Engineer: This site on the DUF721 domain-containing protein from Candidatus Yanofskybacteria mixes greasy helix side chains, lysines and an exposed strand edge. How does a nanobody cover the hydrophobic parts while satisfying the polar ones?

Target sequence: MFKSIGIITEKRKNFFKNRITKDNSVKDAMEEFLNIFFIKEKKLFKNKITVVISGNNLIISAPNKIVANEMAMRIGELTMIFKKKNLLFDRVIIK

Starting nanobody: QVQLVESGGGLVQAGGSLRLSCAASGSISSFILMGWYRQAPGKQRELVAVIDSRGIPFYADSVEGRSTISSDNAKNTVYLQLSSLKPEDTAVYYCNAVRRDRYNPLAVYHYWGQGTQVTVSS

Predicted structure:
Amino acid sequence: MFKSIGIITEKRKNFFKNRITKDNSVKDAMEEFLNIFFIKEKKLFKNKITVVISGNNLIISAPNKIVANEMAMRIGELTMIFKKKNLLFDRVIIK
Amino acid sequence: QVQLVESGGGLVQAGGSLRLSCAASGSISSFILMGWYRQAPGKQRELVAVIDSRGIPFYADSVEGRSTISSDNAKNTVYLQLSSLKPEDTAVYYCNAVRRDRYNPLAVYHYWGQGTQVTVSS
């Protein structure tokens, strides 16, 4: 019983560690991107741009369509930041 | 539909050189970025080099100074020249391309080749 519980806890701990690490890396990449292209607006947008990882897909939610379009115009630069951090996605969607 | 086909891998002695090619089924001018990743056994896939549509390259620290990425739009092909090869460069090398979705300009897709093995012996 305790050995089985220990194995389950260790597997769960590794899952959370890997998930937290990837989530933090994506948040760091978004912060870098906002600092480069949205530095004056970053304070206004700080808690209004959210990211969700679903499998190999990344969904970025912008506070409005204007911000979404501005981010999409610079999606190449954002993708490069992801590549430099070895963040791999099949799709990146801004909504 | 985009297809990427890698070639040029193989067995090479340390200190040697290889040129990898990635031929695309369509115009490479449509891609935002093209590049190369590699995956050694037991490791995560990692970036090697990438080139944007303007021809501006970026190299991972591990290959900087020993690699050159270039593109040939007429042949729809991206090349990676590796020199001064080391045993730690042994990996499967994957071509990657990134394109804005044709129907949703707020989305990008990544396309991957099947990989080509590079083995560097001491």

Analyst: Initially, CDR3 pairs with the strand, while the other CDRs and the framework meet the helix and adjoining loop. Every structure and outcome here is computed, and none is measured. Numbering is sequential along each chain, without an antibody scheme. The residues we mention from 65 to 94 are the target's, and all others are the binder's.

Engineer: Take F58Y with L106Y. F58 in CDR2 rests on target K84, and L106 in CDR3 touches I94 and pairs with its backbone.

Analyst: This variant is favored by the calculation and becomes the parent sequence. Y58 adds M80. Y106 keeps the pairing, spreads over K65, A68, N69 and A72, and hydrogen-bonds to N69. The broader ring probably helps, though both substitutions may contribute.

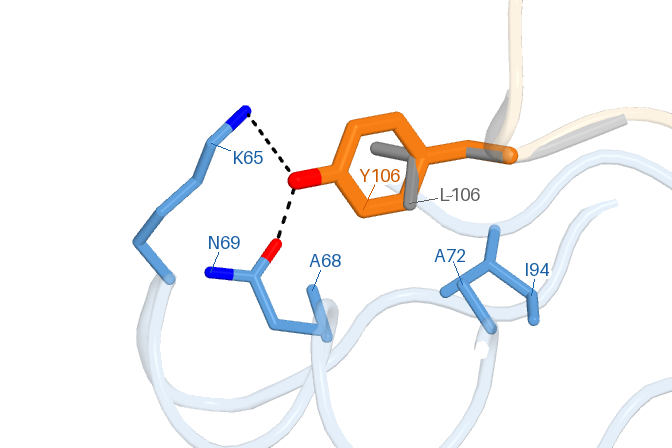
L106Y near K65, A68, N69, A72 and I94, with the old side chain gray, the new one orange and target residues blue. These views use one predicted model apiece and draw its polar contacts as dashes; the text goes by what most predictions agree on, which may be fewer bonds.

Engineer: What about Y58M and Y106P, replacing those tyrosines?

Analyst: The calculation strongly disfavors them, yielding no reliable complex. Proline lacks both the aromatic ring and a backbone NH, so it may undermine pairing with I94.

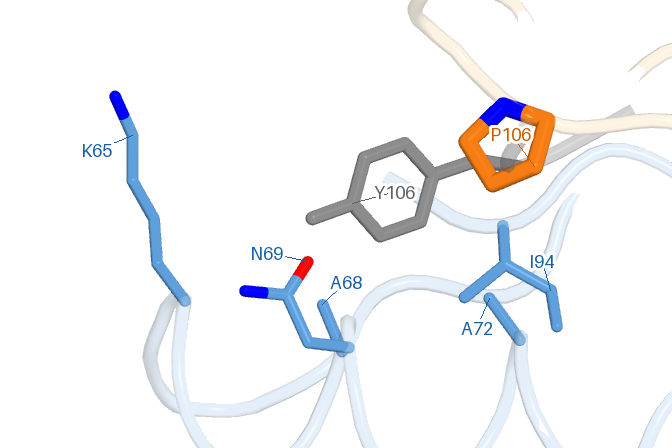
Y106P beside target K65, A68, N69, A72 and I94.

Engineer: And I32L with R100K? I32 in CDR1 grazes G76, while R100 in CDR3 hydrogen-bonds to the A72 backbone.

Analyst: They are predicted to diminish binding. L32 brushes I75 and G76, K100 merely skims A72 and I75, and Y58 leaves M80. Losing arginine's hydrogen bond is a plausible cause.

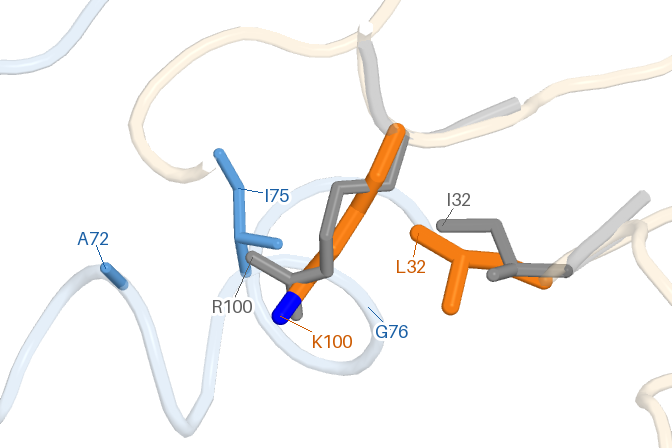
R100K and I32L with target A72, I75 and G76.

Engineer: Suppose R100I accompanies Y106W, changing both residues that contact A72.

Analyst: Predicted binding diminishes sharply, with no dependable pose. Isoleucine's side chain cannot donate arginine's hydrogen bond, but this pair cannot separate that loss from tryptophan's bulk.

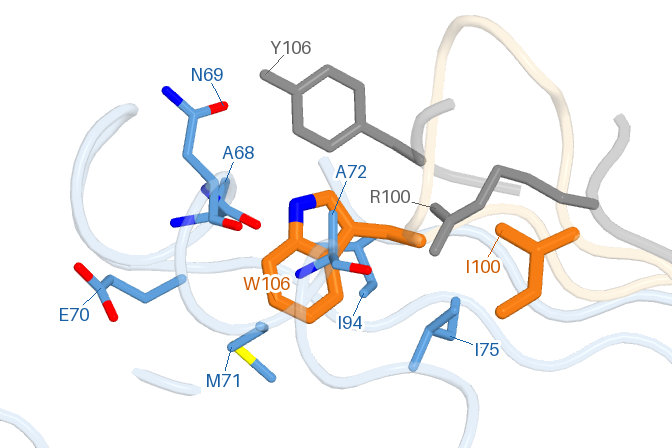
Y106W and R100I laid onto the earlier pose, near target A68, N69, A72, I75 and I94.

Engineer: Consider L33N and H110Y. L33 in CDR1 lies against T79, M80 and K83. H110 in CDR3 touches F89 and D90, pairing with the D90 backbone.

Analyst: The calculation favors this variant, so both substitutions enter the parent sequence. N33 hydrogen-bonds to T79 and K83, and Y110 retains histidine's contacts. Framework Y37 trades its K83 hydrogen bond for packing, and V98 leaves T79. An amide plausibly suits these polar neighbors, although its effect is not isolated.

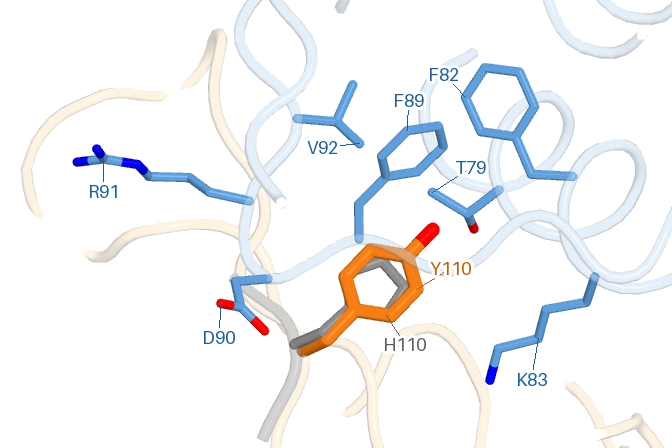
H110Y among target T79, F82, K83, F89, D90 and V92.

Engineer: How do I32D and Y106D fare? I32 now sits against G76, and Y106 covers A68, N69, A72 and I94.

Analyst: They are heavily disfavored by the calculation. D32 still meets G76, but D106 keeps only the backbone pairing, and the R100 bond to A72 disappears. A short, charged side chain seems a poor cover for this largely nonpolar patch.

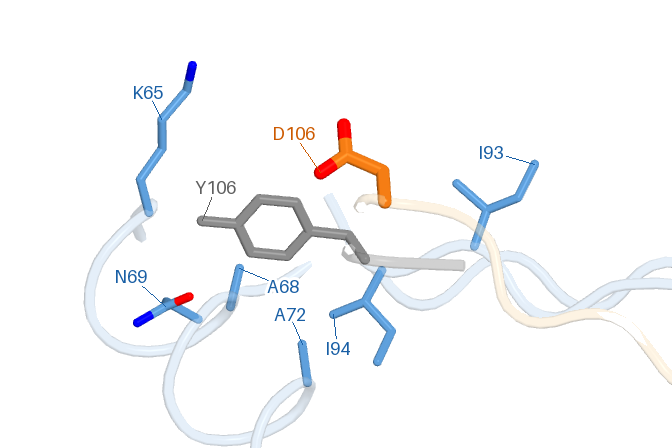
Y106D with target A68, N69, A72, I93 and I94.

Engineer: Take N33L with V108L. N33 bonds to T79 and K83, while V108 in CDR3 nestles against I75 and V92 and pairs with the V92 backbone.

Analyst: The pair is predicted to diminish binding greatly. L33 gives up the hydrogen bonds. L108 keeps valine's partners, but A107 leaves I93. Leucine may fit the strand less well, adding to any cost of the reversion.

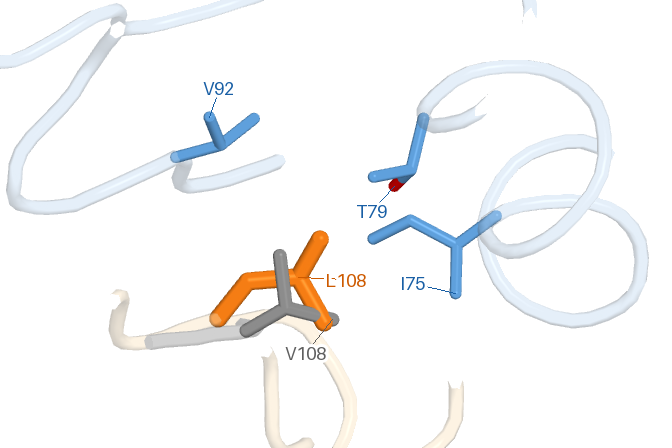
V108L against target I75, T79 and V92.

Engineer: What of Y106L and V108R, at the positions paired with I94 and V92?

Analyst: The calculation disfavors them severely and finds no convincing arrangement. Leucine presumably covers less helix, while arginine would bring a long, charged chain into a hydrophobic spot.

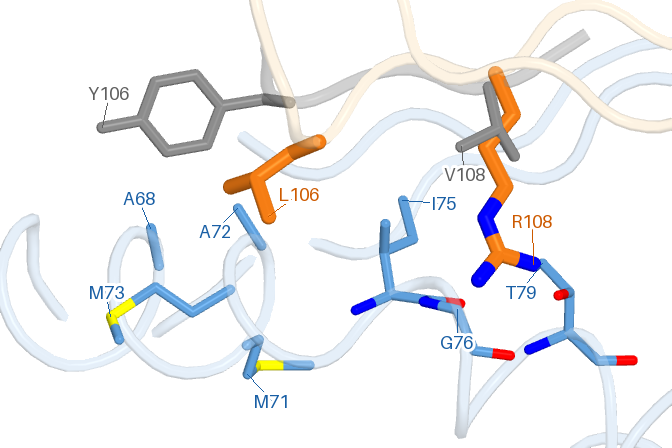
Y106L and V108R laid onto the earlier pose, near target A68, A72, I75 and T79.

Engineer: And N33D with Y106P, changing the amide beside K83 and the ring over A72?

Analyst: Predicted binding is greatly diminished, and the docking is uncertain. Both variants containing P106 behave this way, which casts suspicion on proline and says little about aspartate.

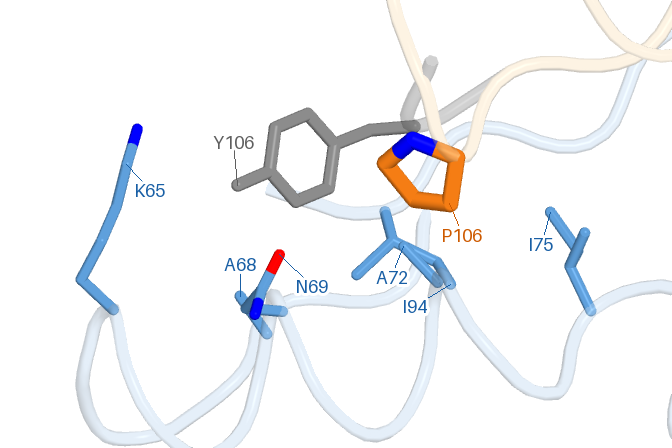
Y106P laid onto the earlier pose, with target A68, N69, A72 and I94.

Engineer: Consider Y58D and N96W. Y58 leans on K84, and N96 in CDR3 hydrogen-bonds to K83.

Analyst: This variant is strongly disfavored by the calculation, with no trustworthy pose. Tryptophan could crowd K83 while removing its bonding partner, and aspartate sacrifices the ring against K84.

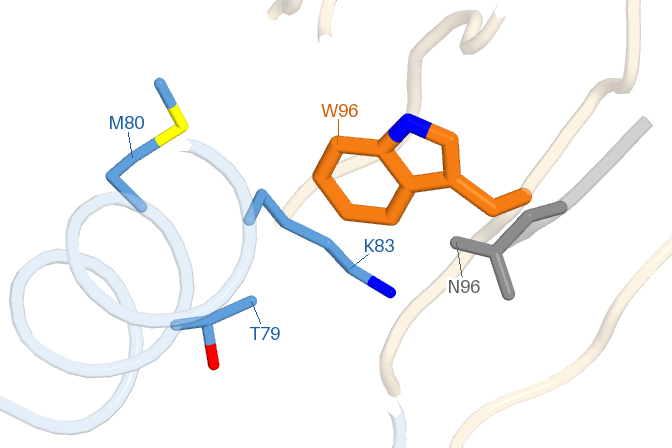
N96W near target T79, M80 and K83.

Engineer: What happens with V108D and Y110I, where valine meets I75 and V92, and tyrosine meets F89 and D90?

Analyst: They are predicted to diminish binding markedly, and no credible complex emerges. Burying a carboxylate between hydrophobic side chains is the likelier problem, though I110 may contribute.

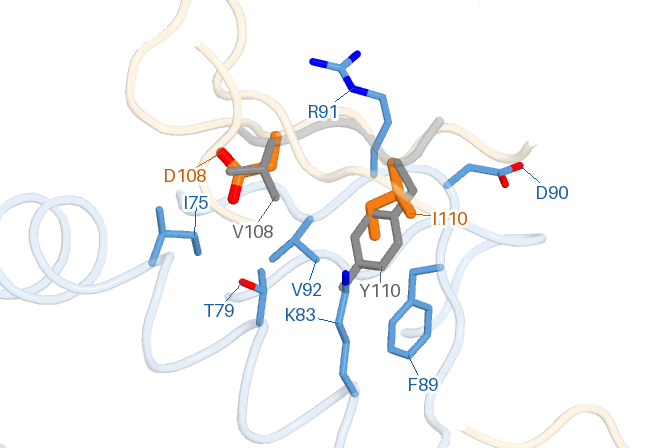
Y110I and V108D with target I75, F89, D90 and V92.

Engineer: Take N104V and Y109D in CDR3. N104 hardly reaches I93, and Y109 lies against R91.

Analyst: Predicted binding is essentially unchanged, so the parent sequence stays. V104 grazes R91, while D109 and the binder's D101 both form salt bridges to it. Those gains may only offset the lost ring contact and the cost of shedding water.

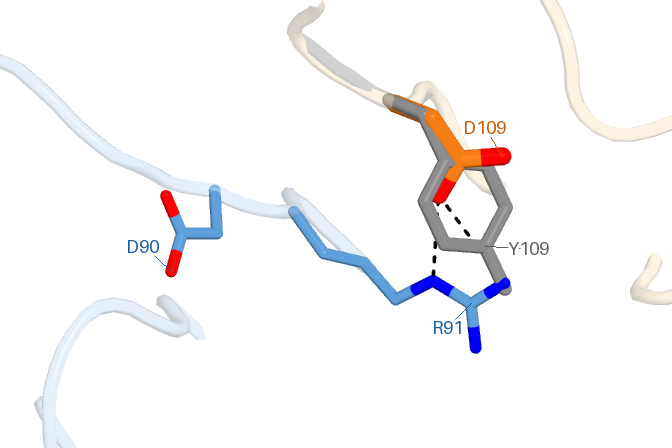
Y109D beside target D90 and R91.

Engineer: And I32L with Y109N, at the G76 and R91 contacts?

Analyst: Together they are predicted to boost binding, and both join the parent sequence. L32 stays on G76, N109 hydrogen-bonds to R91, and D101 bridges to R91. Binder D52 and V98 also gain M80 and T79, respectively. A smaller residue at 109 may admit D101, but that bridge also forms with D109, so it is an incomplete explanation. The earlier I32L setback now points more toward R100K.

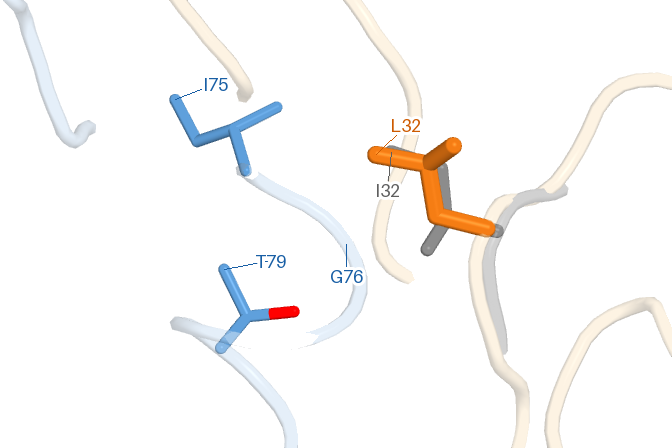
I32L near target I75, G76 and T79.

Engineer: What about L32M and Y106W? Leucine touches G76, and tyrosine spans A68, N69, A72 and I94.

Analyst: The calculation is indifferent, and neither is kept. M32 adds I75, while W106 covers the same patch and hydrogen-bonds to N69. Another aromatic apparently fits, making R100I the likelier cause of tryptophan's earlier result.

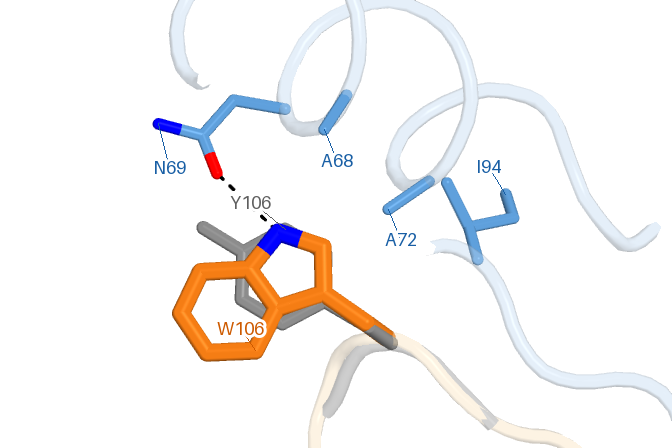
Y106W over target A68, N69, A72 and I94.

Engineer: Suppose Y106G and Y110R replace the rings on I94 and F89.

Analyst: The calculation disfavors that by a wide margin. G106 retains only backbone pairing. R110 bonds to the F89 backbone but approaches the positive K83. Lost packing and charge repulsion probably both count.

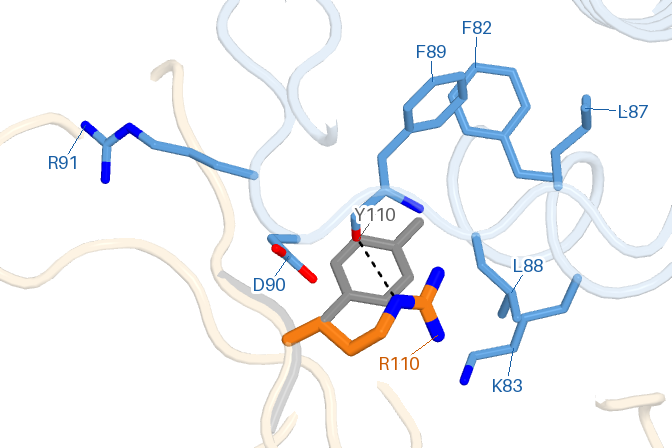
Y110R among target K83, L88, F89 and D90.

Engineer: How about Y106T and V108N, at the I94 and V92 contacts?

Analyst: They are predicted to diminish binding substantially. Each adds a hydrogen bond to the target backbone, but T106 abandons A68 and N69, and N108 loses packing against V92. The extra bonds apparently cannot replace that coverage.

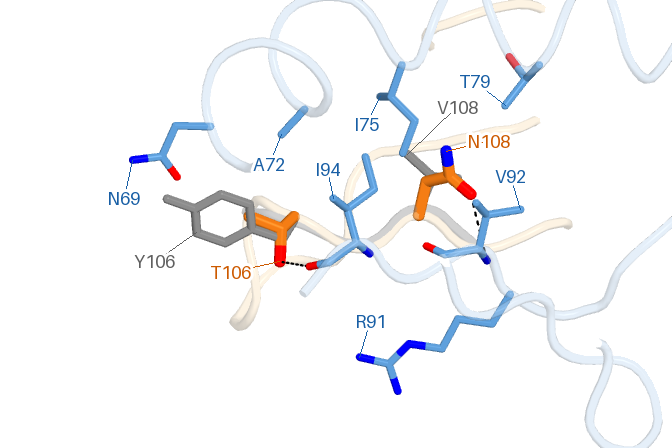
Y106T and V108N with target N69, A72, I75, V92 and I94.

Engineer: Take V108T and Y110P, whose current residues pack along the strand edge and pair with V92 and D90.

Analyst: Predicted binding holds about level, and the parent sequence stands. T108 loses V92 packing but keeps I75 and adds hydrogen bonds, perhaps fitting because it shares valine's shape. P110 still touches D90 but loses the pairing and F89. The contacts do not explain why that costs so little.

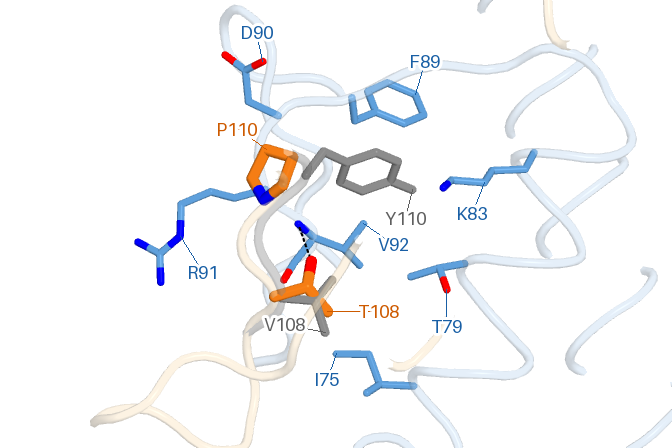
V108T and Y110P with target I75, F89, D90, R91 and V92.

Engineer: Which design comes out best overall?

Analyst: The one carrying I32L, L33N, F58Y, L106Y, Y109N and H110Y. The calculation favors it strongly over the start and models its interface confidently.

Final nanobody: QVQLVESGGGLVQAGGSLRLSCAASGSISSFLNMGWYRQAPGKQRELVAVIDSRGIPYYADSVEGRSTISSDNAKNTVYLQLSSLKPEDTAVYYCNAVRRDRYNPYAVNYYWGQGTQVTVSS

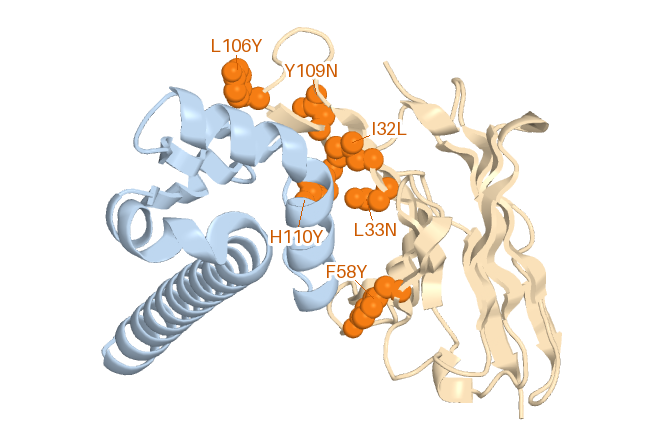
The whole final complex, with the target pale blue, the binder pale orange and the changed side chains as orange spheres.

Engineer: So what does this target want from a binder?

Analyst: The predictions favor a CDR3 paired with the target strand, with an aromatic at 106 covering A68, N69, A72 and I94, and a compact, beta-branched residue at 108 against I75. They favor R100 reaching the A72 backbone, amides at 33 and 96 around K83, and N109 and D101 meeting R91. Tyrosines at 58 and 110 suit K84 and F89, though 110 allows some latitude. With the caveat that substitutions come in pairs, the predictions argue against proline or small residues at 106, charge or extra length at 108, bulk at 96, and positive charge near K83.